# Side-chain swaps in a minibinder against a glutamine amidotransferase-related protein

Target, a glutamine amidotransferase-related protein from Bradyrhizobium sp.: KLPIFGVCLGVQAIGEYFGGSLGQLGQPAHGRPSQVKVRGGRLMQNLPDEIVIGRYHSLYVERDSMPDVLNVTASTEDGVAMAIEHETLPVGGVQFHPESLMSLGGEVGLRIVENAFRLGEGMS

Starting binder, 68 residues: MTERELYNYLRDNGVTLPLIEVDGKEFFLDVAAKGSPTIMVPSFNTRRQVKDMYRLLALYVEREKARQ

Modelled complex:
């Protein structure tokens, strides 16, 4: 199977495909930098425990609806899932925009893209 | 680099991006290349966001070439 890396709506589609539900933020994110806590996973390798990224969305995959096969590997302090990754398949994504200038500090966006290209490595 | 130059550079280095239809402000990128992930981006991306993604992908390609 080909690896899949979703961005914003892409990660939402991944979440729904595996059985999760979308929630709506009380206040839409509209281009302000956000601080995100990194908790592991292949997509978040080689990143600090906390990163600053650019968000542009009003919907998100509700954490309480997250199917067992999807791991939340990064989140905001108030628990909004920012990175989701399948347990066994080379499938994952981020709710934020790694291409945004707000996400380029410390090479965060580049590292995430590098990790996305490696999603299929070591899978059998 | 222009958007066209970035697209050609990516294609020449094995990162093939489908052309994005720009009719009514909806589009997405789907990267389908040998060894590459499929990248699913928002349909509401602007041309600036598309160019920024191309630029980020080009930086990745340059970094990988420098490693080898």
């Amino acid at each position: 199977k080909l690896p899949i890396f979703g961005v914003c709506l892409g990660v939402q589609a991944i979440g729904e495909y595996f059985g999760g539900s979308l929630g709506q933020l009380g206040q839409p994110a509209h281009g302000r930098p956000s601080q995100v806590k990194v908790r592991g996973g292949r997509l978040m390798q080689n990143l600090p425990d906390e990163i600053v990224i650019g968000r542009y969305h009003s919907l998100y995959v509700e954490r309480d609806s997250m199917p067992d096969v999807l791991n939340v590997t990064a989140s905001t302090e108030d628990g909004v899932a920012m990175a989701i990754e399948h347990e066994t398949l080379p499938v994952g994504g981020v709710q934020f925009h790694p291409e945004s200038l707000m996400s380029l500090g410390g090479e965060v966006g580049l590292r995430i893209v590098e990790n996305a290209f490696r999603l299929g490595e070591g899978m059998s | 680099m222009t958007e066209r130059e970035l697209y050609n550079y990516l294609r020449d280095n094995g990162v093939t991006l489908p052309l994005i239809e720009v009719d009514g402000k909806e589009f997405f990128l789907d990267v389908a290349a040998k060894g590459s992930p499929t990248i699913m981006v928002p349909s509401f991306n602007t041309r600036r966001q598309v160019k920024d993604m191309y630029r980020l992908l080009a930086l990745y390609v340059e970094r990988e070439k420098a490693r080898q």

The target site comprises a strand from I4 to V7, neighboring residues such as P3, L9 and H97 to E99, and a helical face bearing L110, V113, E114 and F117. The starting binder lays its third strand and the preceding loop along the target strand, and its second helix against the helical face.

All structures and outcomes here are computed, and none has been confirmed by experiment. Each design modifies the reference, the best binder so far, and is compared with it. Swapped positions belong to the binder, and the residues they contact belong to the target.

Design 1. The swaps are N to L at position 45, which grazes target H97, and L to Y at position 56, which nestles in a pocket among P98, E99, G109, L110 and V113. With both installed, the binder is predicted to be inferior. No reliable pose emerges; tyrosine may be too bulky for the pocket.

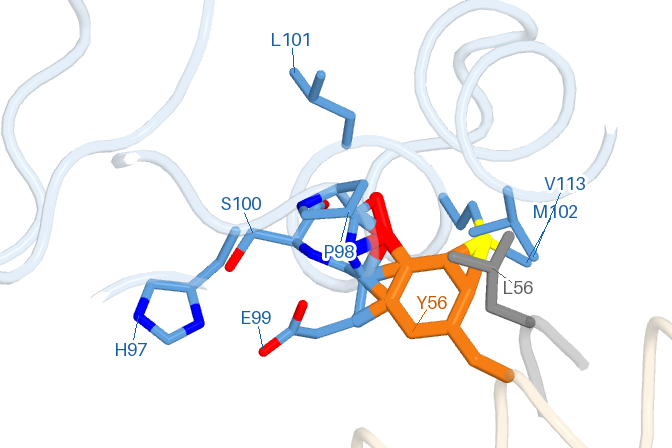
L to Y at position 56 near target P98, E99 and V113, with the old side chain gray, the new one orange and target residues blue. Throughout, dashed lines are the polar contacts of just the one model drawn; the text counts only contacts that most of the models share.

Design 2. The swaps are I to V at position 39, against target F5, and M to E at position 53, against V7 and E99. This variant is predicted to bind less strongly. Its placement is uncertain, and the new glutamate may be repelled by target E99.

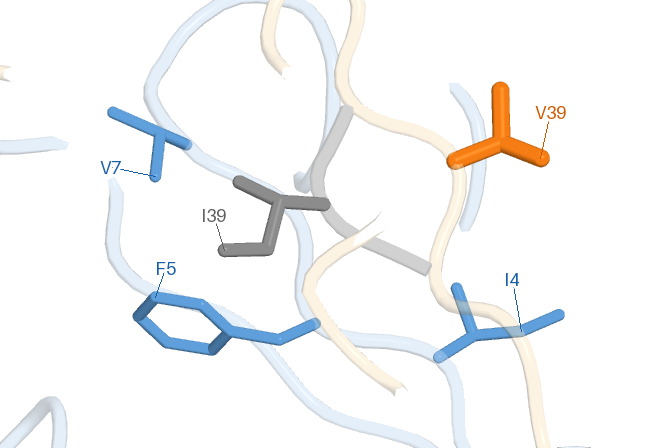
I to V at position 39, overlaid on the earlier pose, near target I4, F5 and V7.

Design 3. P to S at position 42, which touches target C8, L9 and H97, accompanies R to H at 63 and E to P at 64. Binder R63 forms salt bridges with target E107 and E114, while binder E64 sits near the like-charged E114. The set is expected to be detrimental to binding. The complex is poorly defined, perhaps because the bridges go and proline disrupts the helix.

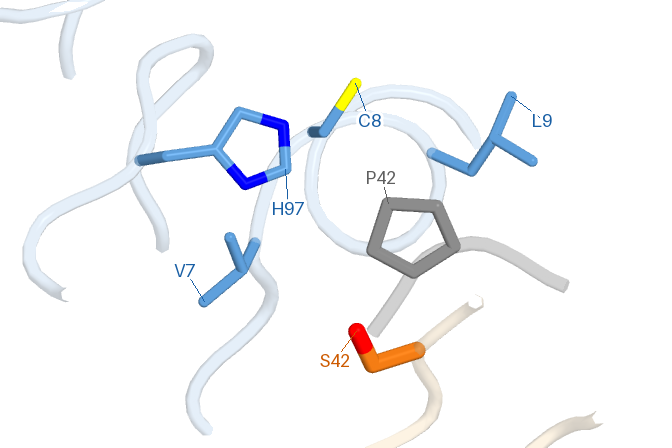
P to S at position 42, overlaid on the earlier pose, near target C8, L9 and H97.

Design 4. P to I at position 37, which contacts target P3, F5, A116 and F117, joins L to A at 56 in the pocket and E to D at 64 near E114. The resulting binder is expected to prove inferior. No dependable pose is found; alanine may leave the pocket underfilled.

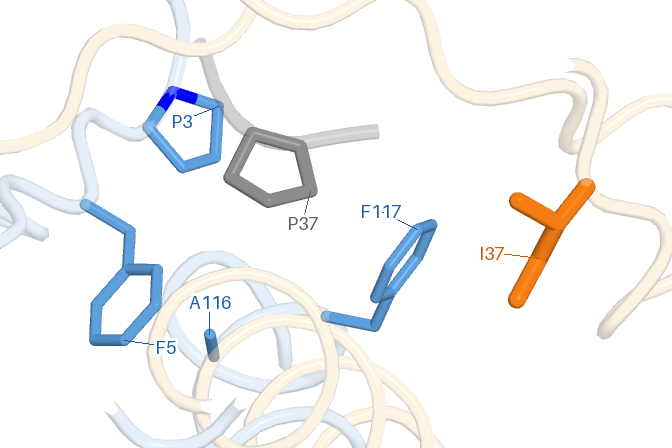
P to I at position 37, overlaid on the earlier pose, near target P3, F5 and F117.

Design 5. The swaps are M to N at position 40 and R to Y at 67. Binder M40 pairs its backbone with target F5 and V7 and rests on G6 and G10; binder R67 bridges to E114, close to the positive R118. The variant is predicted to bind more weakly. Its pose is unresolved, and lost nonpolar packing or the lost salt bridge could be responsible.

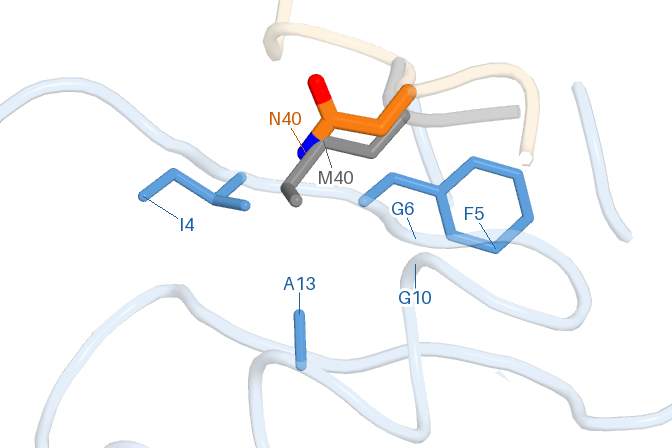
M to N at position 40, near target F5, G6 and G10.

Design 6. D to N at position 52, against target E99, comes with L to N at 56 in the pocket and L to V at 59, which brushes L110. Together they are predicted to harm binding. The binder has no clear placement, plausibly because asparagine suits the largely nonpolar pocket poorly.

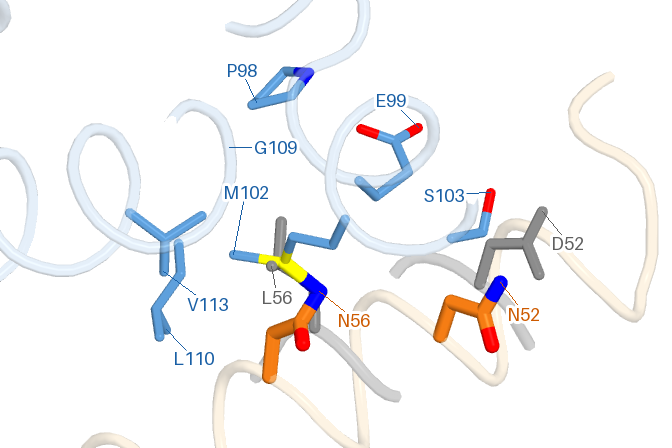
L to N at position 56 and D to N at 52, near target P98, E99 and V113.

Design 7. The swaps are I to T at position 20, in the first strand and without steady target contact, and V to F at 41, which only skims target V7. With these installed, the binder is predicted to be superior, and it becomes the reference. Binder F41 packs against V7 and E99, while binder T20 stays out of contact. The ring probably fills spare room, although neither swap is tested alone.

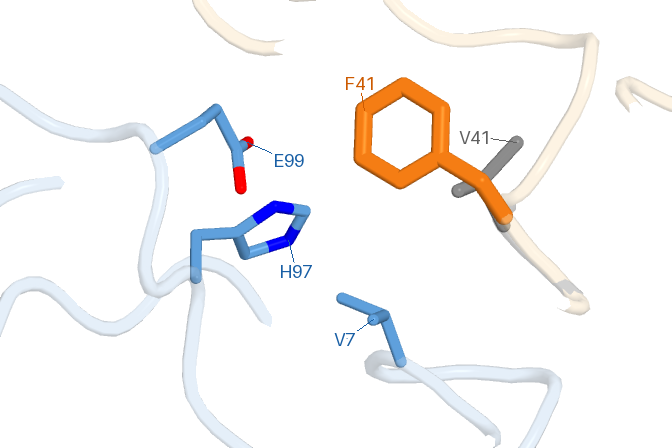
V to F at position 41, near target V7, H97 and E99.

Design 8. P to G at position 37, now against target P3 and F117, joins I to L at 39, on F5, and F to P at 41, on V7 and E99. This variant is expected to bind less strongly. No firm pose results, perhaps because proline replaces the aromatic ring and lacks the backbone NH used in strand pairing.

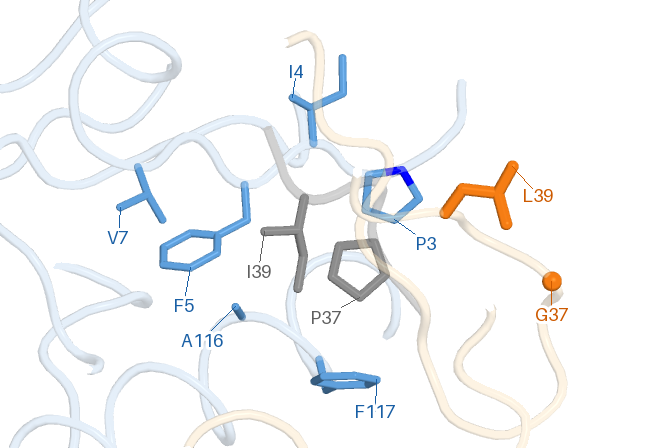
P to G at position 37 and I to L at 39, overlaid on the earlier pose, near target P3, F5 and F117.

Design 9. P to A at position 37, by target P3 and F117, and I to Q at 39, on F5, accompany Y to N at 60, which covers V113, E114 and F117. The combination is predicted to be detrimental to binding. The pose is uncertain, possibly because polar side chains replace those covering nonpolar surface.

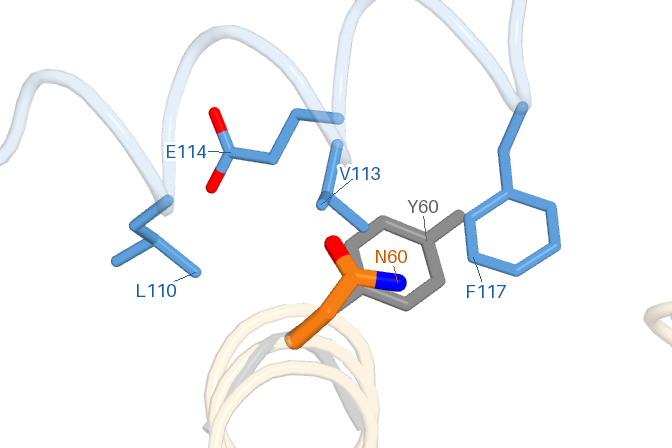
Y to N at position 60, near target V113, E114 and F117.

Design 10. The swaps are S to F at position 36, marginally touching target P3 and F117; M to A at 40, now on I4 and G10; and Y to V at 60, on the helical face. The binder is expected to prove inferior. It finds no reliable placement, and the smaller side chains at 40 and 60 may leave gaps.

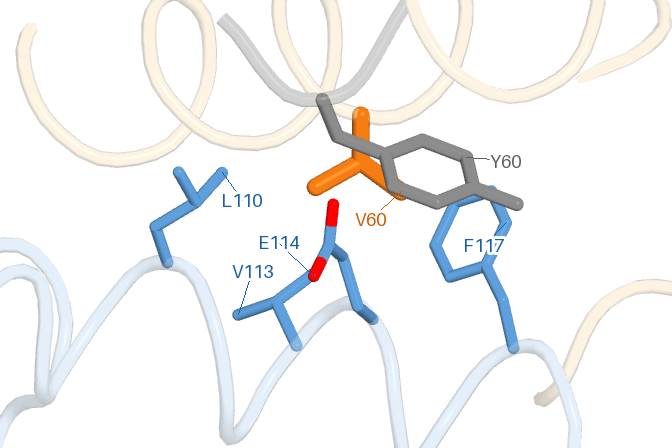
Y to V at position 60, near target V113, E114 and F117.

Design 11. I to V at position 39, on target F5, is paired with L to K at 56, in the pocket beside L110 and V113. The variant is predicted to bind far less strongly. No credible pose forms, and burying lysine's charge is a plausible cause.

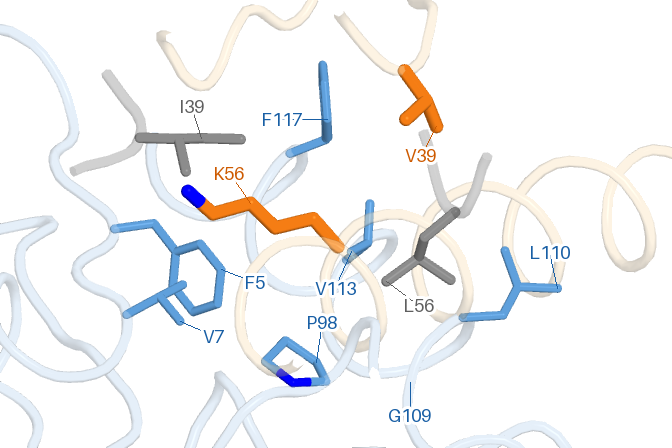
L to K at position 56 and I to V at 39, overlaid on the earlier pose, near target F5, L110 and V113.

Design 12. The swaps all lie in the second helix: L to G at position 56 in the pocket, Y to L at 60 over target F117, and R to E at 63, which bridges to E107 and E114. They are expected to be very harmful to binding. The complex is undefined; glycine would empty the pocket, and glutamate would face like charges.

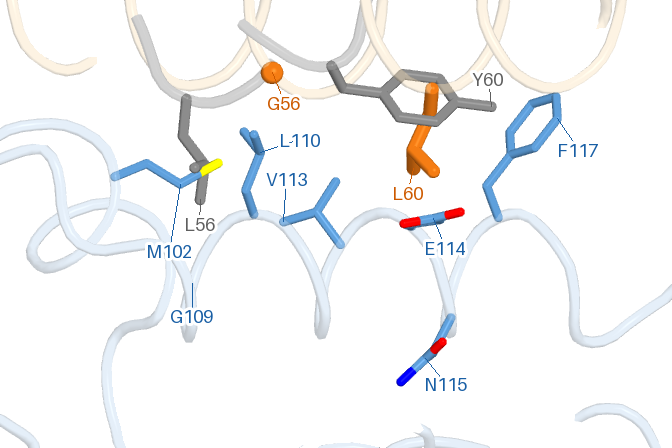
Y to L at position 60 and L to G at 56, near target L110, V113 and F117.

Design 13. M to R at position 40, on target I4 and G10, joins L to A at 57 and Y to F at 60, both touching F117. With these installed, the binder is predicted to be far inferior. Its placement is unreliable. A buried arginine or reduced cover of F117 may matter more than the lost hydroxyl, but the effects cannot be separated.

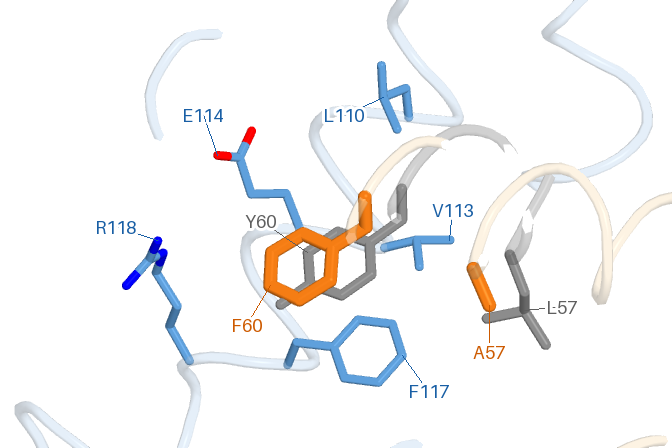
Y to F at position 60 and L to A at 57, near target V113, E114 and F117.

Design 14. The swaps are P to G at position 37, against target P3 and F117, and M to F at 53, now touching only E99. This variant is predicted to bind about as strongly, and the reference stands. Binder G37 just grazes L2 and P3, and binder F53 keeps the E99 contact. Binder A33 gains F117, and binder T38 gains P3 and a hydrogen bond to the A116 backbone, while binder M40 loses its backbone bond to F5. These changes may cancel.

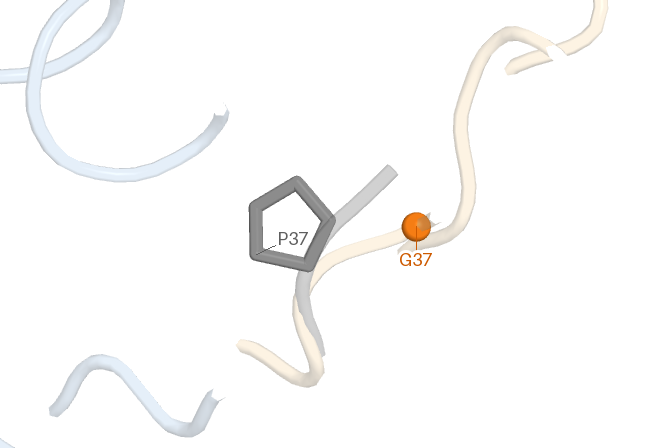
P to G at position 37, with the old binder overlaid on the new pose and no target residue close enough to draw.

Design 15. S to M at position 36, at the edge of target P3 and F117, accompanies M to S at 53, on E99. The pair is expected to be detrimental to binding. No clear pose emerges. Since phenylalanine appears tolerated at 53, serine may be too small or polar, though methionine could also crowd the loop.

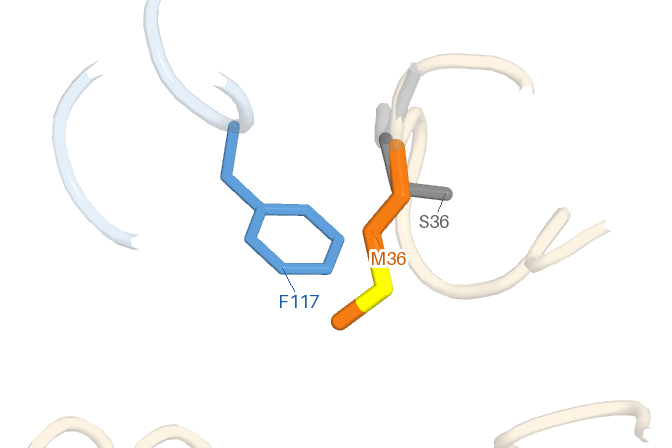
S to M at position 36, near target F117.

Design 16. A to R at position 32, which has no steady target contact, joins P to E at 37, on target P3 and F117, and I to V at 39, on F5. The binder is predicted to be far superior and becomes the reference. Binder R32 stays out of contact, and binder E37 touches only P3. Binder V39 now makes the backbone bonds to P3 and F5 that binder T38 makes in the starting design, and binder M40 loses its bond to F5. Binder F28 reaches L9, binder A33 reaches F117, and binder S36 hydrogen-bonds to the F117 backbone. The strand appears to slip by one residue into a better fit. No single swap can be credited, and valine at 39 also occurs in designs 2 and 11.

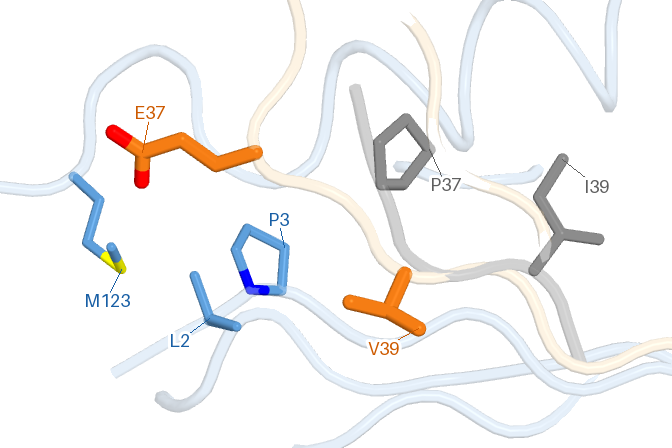
I to V at position 39 and P to E at 37, with the old binder overlaid on the new pose, near target L2, P3 and M123.

Design 17. The swaps are S to R at position 36, which touches target F117 and bonds to its backbone, and Q to M at 49, lightly contacting Y56, H97 and E99. The variant is predicted to bind far less strongly. Binder M49 packs on Y56. Binder R36 keeps F117 and gains a salt bridge to E121, but loses the hydrogen bond and approaches the positive R118, which may cost more than the bridge returns.

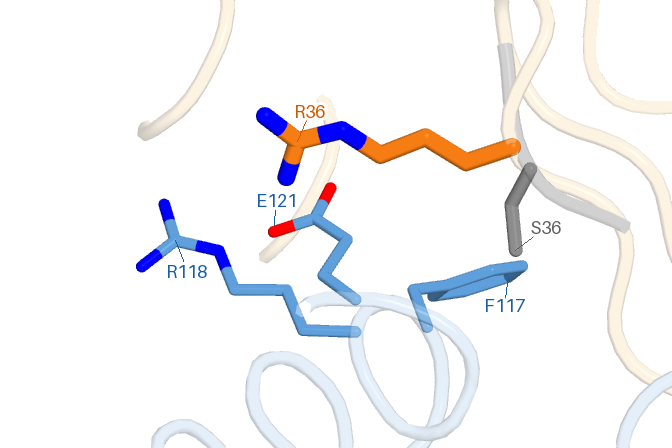
S to R at position 36, near target F117, R118 and E121.

Design 18. A to Q at position 33, on target F117, accompanies R to Y at 63, which bridges to E107 and E114 and rests on L110. These swaps are expected to be very detrimental to binding. Binder Q33 keeps F117, binder Y63 keeps L110 and hydrogen-bonds to R111, and binder T38 gains a bond to the F117 backbone. The new bonds probably cannot replace the lost salt bridges.

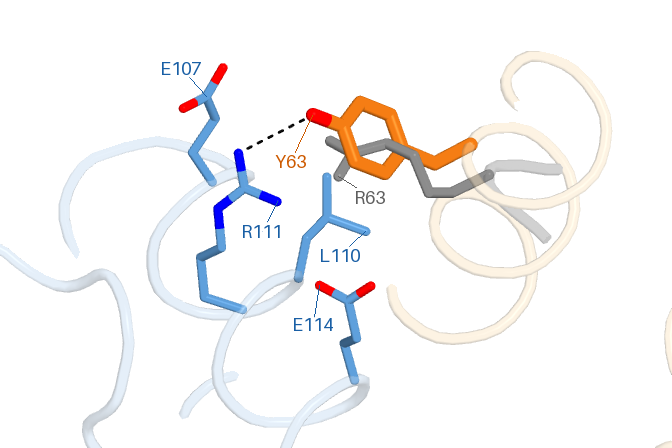
R to Y at position 63, near target E107, L110, R111 and E114.

The best binder overall is design 16, predicted to bind far better than the start, with a confidently modelled interface. It carries I to T at position 20, A to R at 32, P to E at 37, I to V at 39 and V to F at 41.

Final binder: MTERELYNYLRDNGVTLPLTEVDGKEFFLDVRAKGSETVMFPSFNTRRQVKDMYRLLALYVEREKARQ

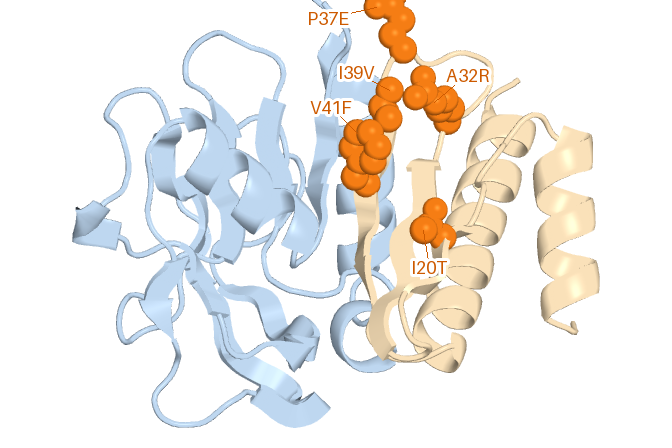
The final complex, with the target pale blue, the binder pale orange and side chains that differ from the start as orange spheres.

Because every design combines swaps, preferences at single positions remain inferences. The predictions favor a binder strand that pairs through V39, F41 and S43 with the target backbone at P3, F5 and V7. They favor nonpolar side chains at 39 to 41, with binder M40 now lying on target F5, V113 and F117. In the loop, small residues at 33 and 36 seem to suit target F117, while position 37 can do without proline.

On the binder helix, the predictions favor leucine at 56 in the pocket, leucine at 57 and tyrosine at 60 over target F117, a large nonpolar residue at 53, and arginines at 63 and 67 facing the target's acidic patch. Every design that replaces binder M40, L56, Y60 or R63 is predicted to bind worse. The changes to avoid are buried charges, smaller or polar residues at the nonpolar contacts, bulk at 36, new prolines in the paired strand or helix, and acidic residues at 53 or 63 facing the target's glutamates.